A binder for this site on an Lrp/AsnC family transcriptional regulator from the TACK group of archaea faced a mixed chemical problem. The surface, mostly helices with a short loop, set carboxylates and arginines beside a few nonpolar side chains. Burying such charged groups costs them their water, so a partner must offer hydrogen bonds or opposite charges in return while still fitting closely.

The target sequence was: MNSAYVLLTTNLGTEEEVMEELRSIPDVKEIFAVYGSYDIIAIINSETTQQIKELILTRLRRINNVKSTLTMHVVDKVSAAN

The starting binder, an antibody Fv, was: VH: QVQLQQSDAELVKPGASVKISCKASGYDLIGHAIHWVKQKPEQGLEWIGYIFMLSSDKKYNEKFKGKATLTADKSSSTAYMQLNSLTSEDSAVYFCKMAAKHYWGQGTTLTVSS VL: DIVMTQSQKFMSTSLGNRVSVTCKASQNIGRFLAWFQQKPGQSPKTLIYSARRRKSGVPDRFTGSGSGTDFTLTINNVQSEDLAEYFCQQSEQQPLTFGGGTKLEIK

This is the structural model for those sequences.
């Protein structure tokens, strides 16, 4: 399983519409509305990095009101100790 | 506006199988989940499951496991639902639905007649 | 499974009136509720998603409200083309489930 964090900027006041469309995509596992230089963070899990790239190019970047995306592919993940 | 096109109505005998198609004209479904819904007048609407066209990832309502099989053909951007071991209880209108844009297919009427 | 209940199966009203269709979820579904309109012989059409967000092209006389377990679709200034059955659907968790429907008649 491969993962990426995709940071999205949106047109003003359209964050909920974009989040709803992201929620319809099975490989999008978590969606956060955030403050700062970006408006939304989406976490994508797919079987291959190529599927993640294809999903971003053919789907995420074509969502109405998405202005830009920045993709960070996950190299390694470690869980915090309890 | 995108319209999902489903295959034509089917009249079949009990015990047979049927495969219903769902395709968007001029629109690529690869990044979309296609959901399937059954409608009977007495039972209303029931969610059957979905297939994610890109990965062929699928989920089923437990009620339809073993009855329905969801598949996709990425090259033709077409989703399919096969219904097996048909009985009169399977007589219904079946819709596909694109999860994102909330587009519905026109429906495919299945009649299972003894 | 989350049960969606539309307690009124039939409603009757006059042109220009305001009507409210209700839907109750058996557990908290947040805002993850959609409303559909289905005219006889046609496929469903989505009116409202995320409880209150109108789909593009839907007249603004259709409004959705509520969150949690109690939801309402309000139709202001009812028109003759609003003769239809109205269904709610939750998308909080699988399996996705629908209300039983409310048929609106216009006198």
């Amino acid at each position: 399983m491969n993962s990426a964090y995709v940071l999205l900027t949106t047109n003003l006041g359209t964050e909920e519409e974009v989040m709803e469309e992201l929620r319809s995509i099975p490989d999008v596992k978590e969606i956060f509305a955030v403050y700062g230089s970006y408006d939304i963070i989406a976490i994508i899990n797919s079987e291959t990095t190529q599927q993640i790239k294809e999903l971003i190019l053919t789907r995420l970047r074509r969502i109405n009101n998405v202005k830009s995306t920045l993709t960070m592919h996950v190299v390694d993940k470690v869980s915090a100790a309890n | 506006q995108v319209q999902l096109q489903q295959s034509d109505a089917e009249l079949v005998k009990p015990g047979a199988s049927v495969k219903i198609s769902c395709k968007a004209s001029g629109y690529d479904l690869i990044g979309h989940a296609i959901h399937w819904v059954k409608q009977k007048p007495e039972q209303g609407l029931e969610w059957i499951g979905y297939i994610f066209m890109l990965s062929s990832d699928k989920k089923y309502n437990e009620k339809f496991k073993g009855k329905a099989t969801l598949t996709a053909d990425k090259s033709s951007s077409t989703a399919y639902m096969q219904l097996n071991s048909l009985t009169s209880e399977d007589s219904a209108v079946y819709f596909c639905k694109m999860a994102a844009k909330h587009y519905w297919g026109q429906g495919t009427t299945l009649t299972v007649s003894s | 499974d989350i049960v969606m209940t539309q307690s009124q199966k039939f409603m009757s009203t006059s042109l220009g009136n305001r009507v409210s269709v209700t839907c109750k979820a058996s557990q908290n579904i947040g805002r993850f509720l959609a409303w559909f309109q289905q005219k006889p012989g046609q496929s469903p059409k989505t009116l409202i998603y995320s409880a209150r967000r109108r789909k593009s092209g839907v007249p603004d006389r259709f409004t959705g409200s509520g969150s949690g377990t109690d939801f309402t679709l309000t139709i202001n200034n009812v028109q003759s083309e609003d003769l239809a059955e109205y269904f709610c659907q939750q998308s909080e968790q699988q399996p996705l489930t629908f209300g039983g429907g409310t048929k609106l008649e216009i006198k």

Residues are numbered sequentially along each chain, not by an antibody convention. All structures and binding outcomes here came from calculation, not experiment.

At the outset, heavy-chain CDR-H1 met target R59, CDR-H2 covered the target's I25–D27 loop and the helix bearing Q51, E54 and L55, and K101 of CDR-H3 paired with target E21. The light chain faced target E16, E20 and R23. Each step altered the current lead, initially this design, and was judged against it.

The first step, heavy-chain H32Y, left predicted binding about the same. Histidine had both lain against target R59 and hydrogen-bonded to it, whereas tyrosine kept only the packing. A new hydrogen bond between heavy-chain S55 and target D27 may have offset the loss. The substitution was not kept.

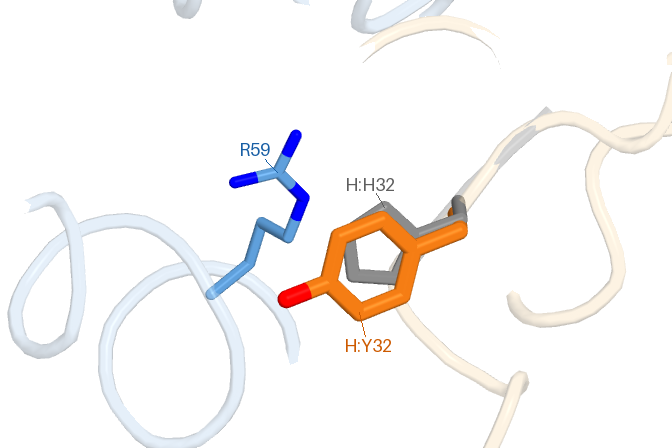
Heavy-chain H32Y beside target R59, with the old side chain gray, the new one orange and target residues blue. Here and below, any dashes link polar atoms that lie close in one sampled model; only those that persist from model to model count as bonds in the text.

With light-chain Y49F, the modelled interface was essentially unchanged. Either ring at this framework position rested against target E20, suggesting that the hydroxyl contributed little. The starting design remained the current lead.

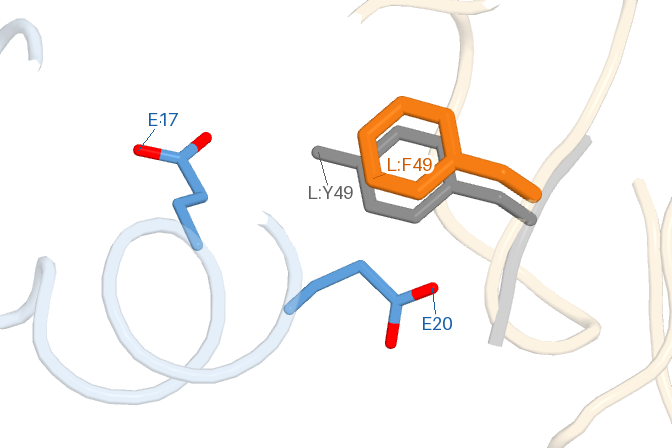
Light-chain Y49F with target E17 and E20.

Heavy-chain G31D, H32D and A99Y together made predicted binding far weaker. G31 had bonded to target R59 through its backbone, H32 through its side chain, and A99 had only grazed target S24. Aspartates near an arginine might seem complementary, but the variant had no reliable placement on the target, and no single cause could be assigned.

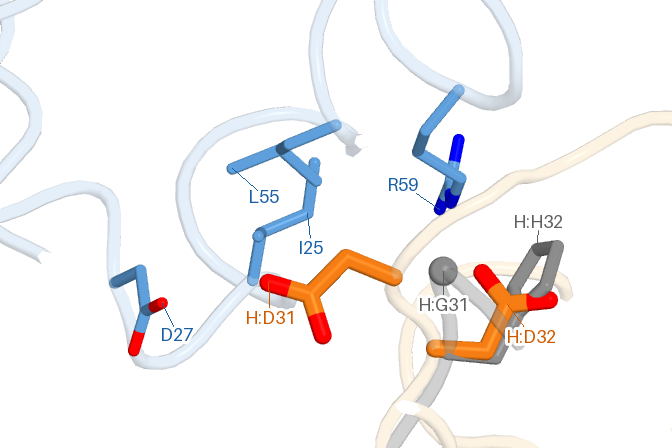
Heavy-chain G31D and H32D, laid onto the earlier design's pose, with target I25, D27, L55 and R59.

The modelled interface improved with light-chain S91Y. This CDR-L3 serine had hydrogen-bonded to target R23 through side chain and backbone. Tyrosine retained the backbone bond and reached target E20, packing against it and donating a hydrogen bond, a plausible way to cover a carboxylate without leaving it unpaired. Light-chain R31 also gained packing and a salt bridge with target E16, and the light-chain E92 backbone bonded to target R23, although heavy-chain A100 lost touch with target E21. This variant became the current lead.

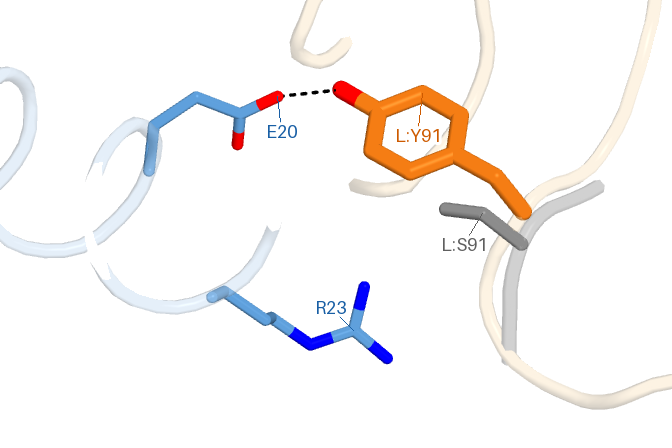
Light-chain S91Y with target E20 and R23.

Heavy-chain H32Y, tried on this new background, weakened the modelled interaction. Tyrosine again packed against target R59 without the histidine's hydrogen bond, but this time no compensating contact appeared, which may explain the different result.

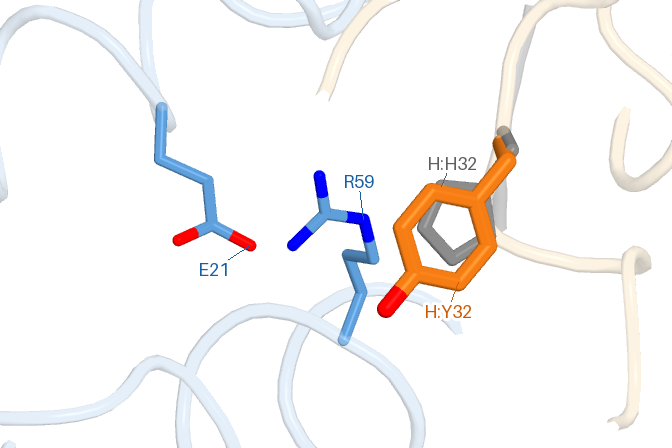
Heavy-chain H32Y with target E21 and R59.

Predicted binding was weaker after heavy-chain A33G. The alanine methyl group had rested on target P26, whereas glycine made no lasting contact. CDR-H2 contacts shifted too: Y50 exchanged packing on target P26 for a hydrogen bond to the target S24 backbone, F52 traded target D27 for L55, and D57 met target P26. These changes apparently did not replace the small nonpolar fit.

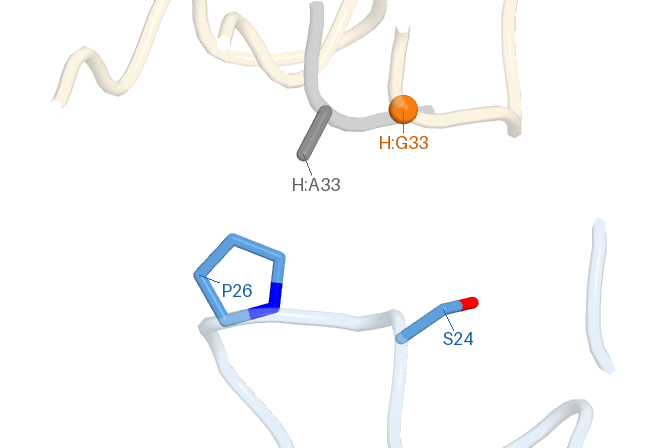
Heavy-chain A33G with target S24 and P26.

When heavy-chain F52M and L54N were combined with light-chain Y91F, the modelled interface deteriorated sharply. Heavy-chain F52 had covered target I25, P26 and D27, and its neighbor L54 had lain against target E54 and L55. Phenylalanine at light-chain 91 also lacked the hydroxyl for bonding to target E20. No dependable complex emerged, so these losses could not be separated.

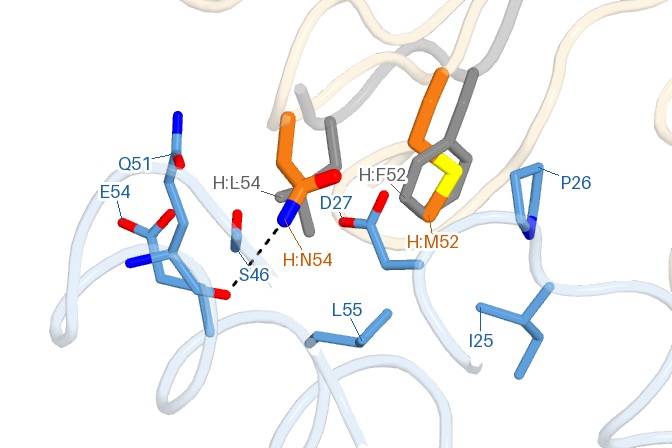
Heavy-chain F52M and L54N with target I25, P26, D27, Q51, E54 and L55.

Heavy-chain Y50V alone made the modelled interaction much weaker. Tyrosine had packed against target P26, and the valine variant had no well-defined binding position. Aromatic faces pair well with proline rings, and a short, branched side chain probably could not supply that surface.

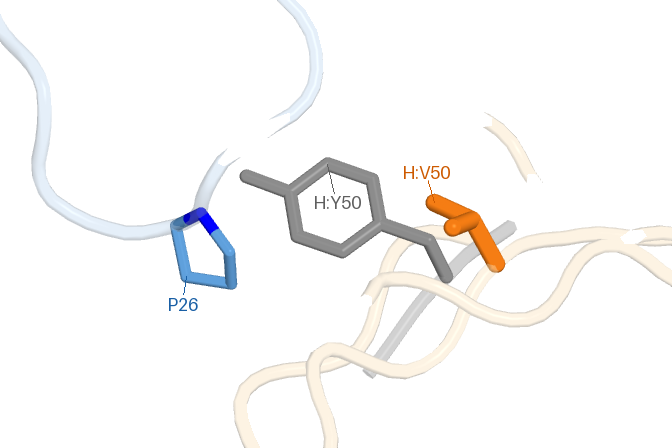
Heavy-chain Y50V with target P26.

The next step, heavy-chain F52Y and L54G with light-chain R52D, gave far weaker predicted binding. It added a hydroxyl to the ring covering the target loop, removed the side chain touching target E54 and L55, and replaced a salt-bridge partner of target E16 with a like charge. Lost packing and repulsion were plausible causes, but the model offered no trustworthy arrangement in which to check them.

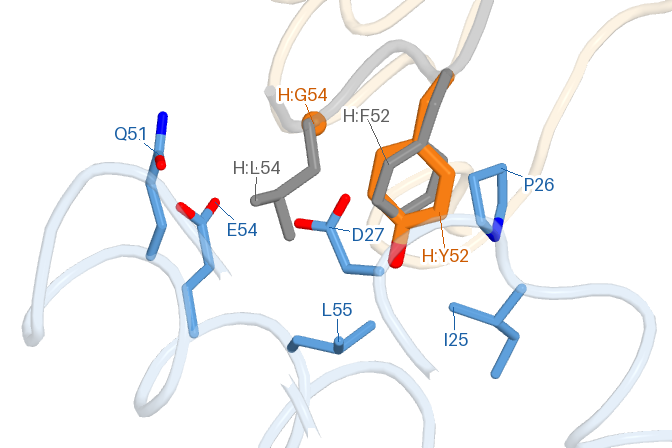
Heavy-chain F52Y and L54G, laid onto the earlier design's pose, with target I25, P26, D27, Q51, E54 and L55.

With heavy-chain H32Q, the modelled interface deteriorated. Glutamine still touched target R59 but, although polar, did not reproduce the histidine's hydrogen bond. Having suitable groups was apparently insufficient without the geometry to use them.

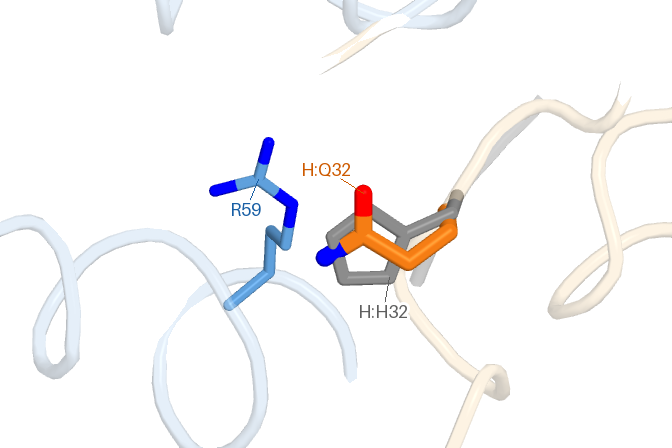
Heavy-chain H32Q with target R59.

Heavy-chain A33E weakened predicted binding greatly. A longer, charged side chain replaced the methyl group against target P26, and the binder could no longer be placed with certainty. Together with the glycine result, this suggested a snug space suited to a small nonpolar group.

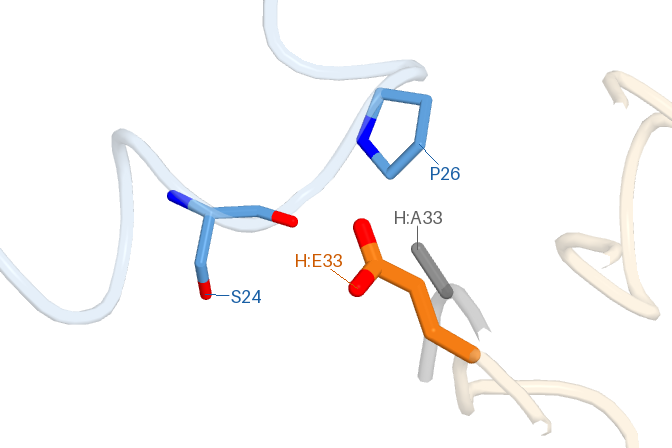
Heavy-chain A33E with target S24 and P26.

The modelled interaction became much weaker with heavy-chain G31R, A33S and L54G. These put a positive charge where the backbone had bonded to target R59, a hydroxyl beside target P26, and no side chain against target E54 and L55. Each could have been costly, but no convincing complex was predicted and none was isolated.

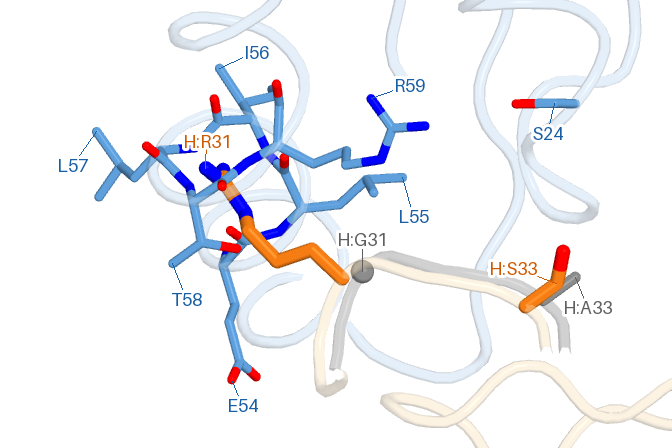
Heavy-chain G31R and A33S, laid onto the earlier design's pose, with target S24, E54, L55, T58 and R59.

Light-chain F32D caused the modelled interface to deteriorate severely. The CDR-L1 phenylalanine had lain against target R23, and the aspartate variant found no reliable binding mode. Although opposite in charge to arginine, aspartate lacked the broad ring surface and may also have been repelled by nearby target E20.

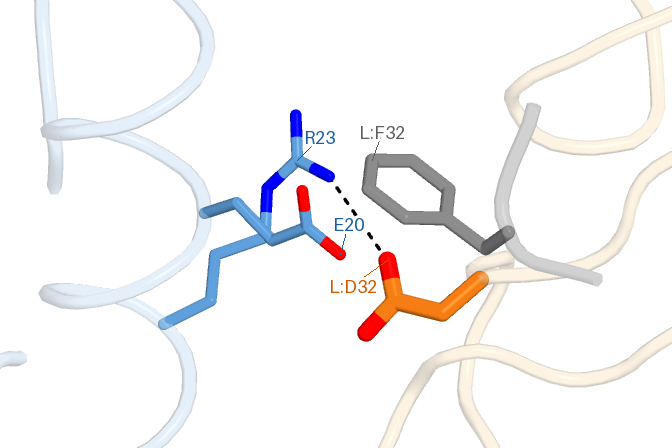
Light-chain F32D with target E20 and R23.

Predicted binding grew stronger with heavy-chain G31Y. Glycine had offered only a backbone hydrogen bond to target R59. Tyrosine preserved it and laid a ring against target E54, T58 and R59, while the heavy-chain L54 backbone gained a bond to target Q51. The ring seemingly filled unused space along the helix, and this variant, which retained light-chain Y91, became the current lead.

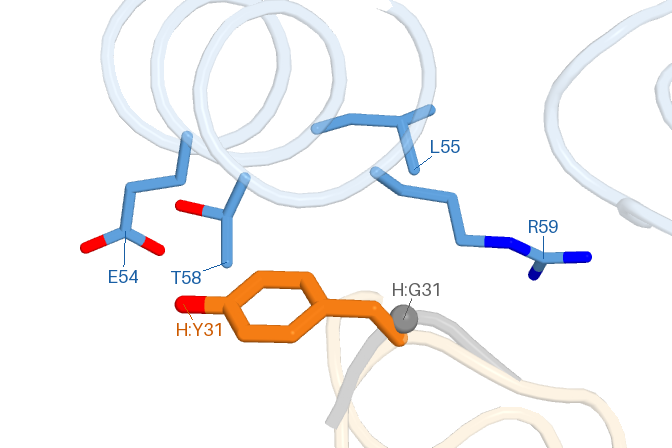
Heavy-chain G31Y with target E54, L55, T58 and R59.

Combining heavy-chain Y31F and F52Y with light-chain S50Q made the modelled interaction far weaker. Heavy-chain F31 kept the tyrosine's contacts, and Y52 gained a hydrogen bond to target D27 but lost packing on target I25. Light-chain Q50, unlike the marginally engaged serine, packed against target E20 and bonded to it and to the target E16 backbone. Elsewhere, heavy-chain L54 lost packing on target E54 and light-chain R31 on target E16, while heavy-chain D57 no longer sat near the like charge of target D27. Lost packing may have outweighed the new bonds, though the contacts did not clearly explain so large a decline.

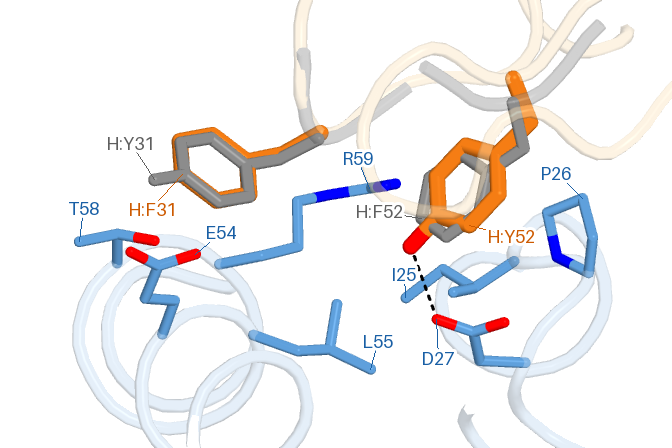
Heavy-chain Y31F and F52Y with target I25, P26, D27, E54, T58 and R59.

After light-chain P95I, predicted binding was weaker. Neither residue made lasting contact with the target, and heavy-chain H102 even gained a hydrogen bond to target E20. The contacts did not explain the result, but proline may have helped shape CDR-L3.

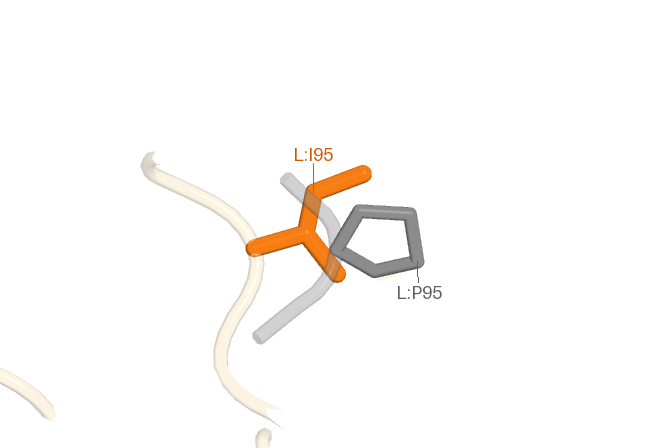
Light-chain P95I, with no target residue close enough to be drawn.

The modelled interface improved when heavy-chain H32Y and L54F were joined by light-chain K55Q. Heavy-chain Y32 again packed against target R59 without a hydrogen bond. Heavy-chain F54 covered target Q51, E54 and L55 as leucine had, but lost the backbone bond to Q51. Light-chain 55 had no steady target contact before or after. Heavy-chain Y31 gained a hydrogen bond to target E54 while giving up packing on R59, and the close approach of heavy-chain D57 to target D27 disappeared. The larger ring and reduced repulsion may have helped, but no one substitution could be credited. All three passed into the current lead.

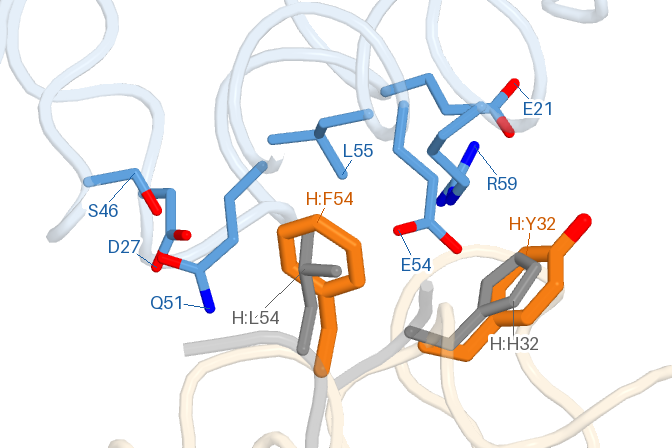
Heavy-chain L54F and H32Y with target D27, Q51, E54, L55 and R59.

Heavy-chain Y32E and F54Q with light-chain Y91Q made predicted binding much weaker. Heavy-chain E32 formed a salt bridge with target R59, and Q54 hydrogen-bonded to target Q51 but gave up the ring's contacts with target E54 and L55. Light-chain Q91 kept its backbone bond to target R23 but lost target E20. Heavy-chain Y31 added packing on target L55 and R59, while heavy-chain D57 again approached target D27. Taken together, the polar gains apparently could not replace the aromatic surfaces, and the variant was discarded.

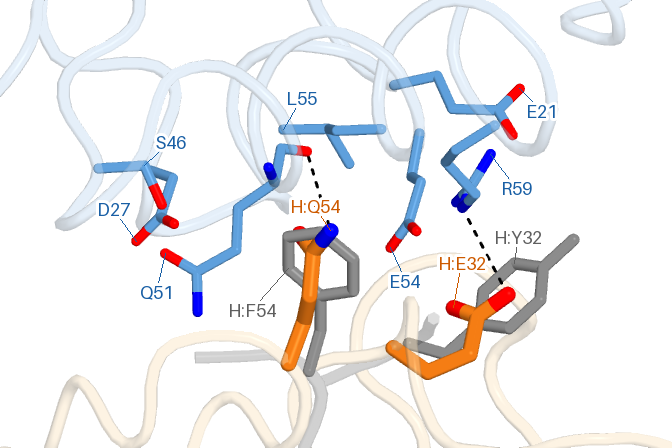
Heavy-chain F54Q and Y32E with target D27, Q51, E54, L55 and R59.

The best design overall therefore carried heavy-chain G31Y, H32Y and L54F with light-chain S91Y and K55Q. Its interface was modelled with confidence, and its predicted binding was far stronger than that of the starting Fv.

Its sequence was: VH: QVQLQQSDAELVKPGASVKISCKASGYDLIYYAIHWVKQKPEQGLEWIGYIFMFSSDKKYNEKFKGKATLTADKSSSTAYMQLNSLTSEDSAVYFCKMAAKHYWGQGTTLTVSS VL: DIVMTQSQKFMSTSLGNRVSVTCKASQNIGRFLAWFQQKPGQSPKTLIYSARRRQSGVPDRFTGSGSGTDFTLTINNVQSEDLAEYFCQQYEQQPLTFGGGTKLEIK

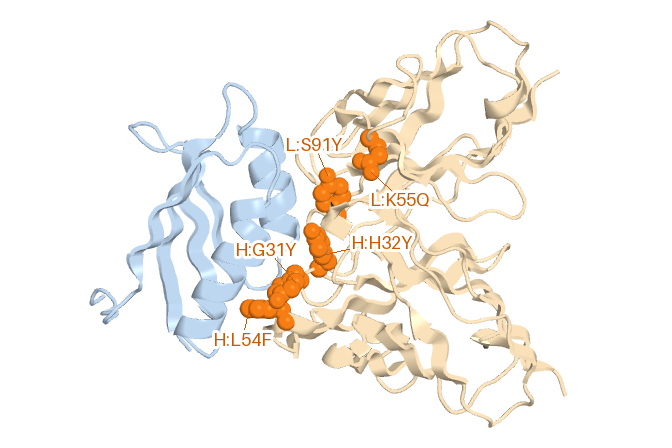
The whole final complex, with the target pale blue, the binder pale orange and side chains that differ from the start as orange spheres.

For this target, the predictions favored aromatic coverage supported by well-placed polar groups. The clearest gains came from tyrosines at light-chain 91, against target E20, and heavy-chain 31, along target E54 and T58, each preserving a backbone bond to a target arginine. Target P26 was best served by a small alanine at heavy-chain 33 and a ring at heavy-chain 50, and target R23 by a ring at light-chain 32. Phenylalanines at heavy-chain 52 and 54 covered the target loop and adjacent helix, though neither was tested in isolation. Target R59 suited a hydrogen-bonding histidine at heavy-chain 32, with tyrosine's merit depending on context. Light-chain R31, R52 and R53 and heavy-chain K101 supplied positive partners for the acidic patch of target E16, E17 and E21.

The predictions argued against shrinking or charging the side chains around target P26, replacing light-chain P95, and trading rings for small or polar residues merely because a salt bridge or hydrogen bond looked possible.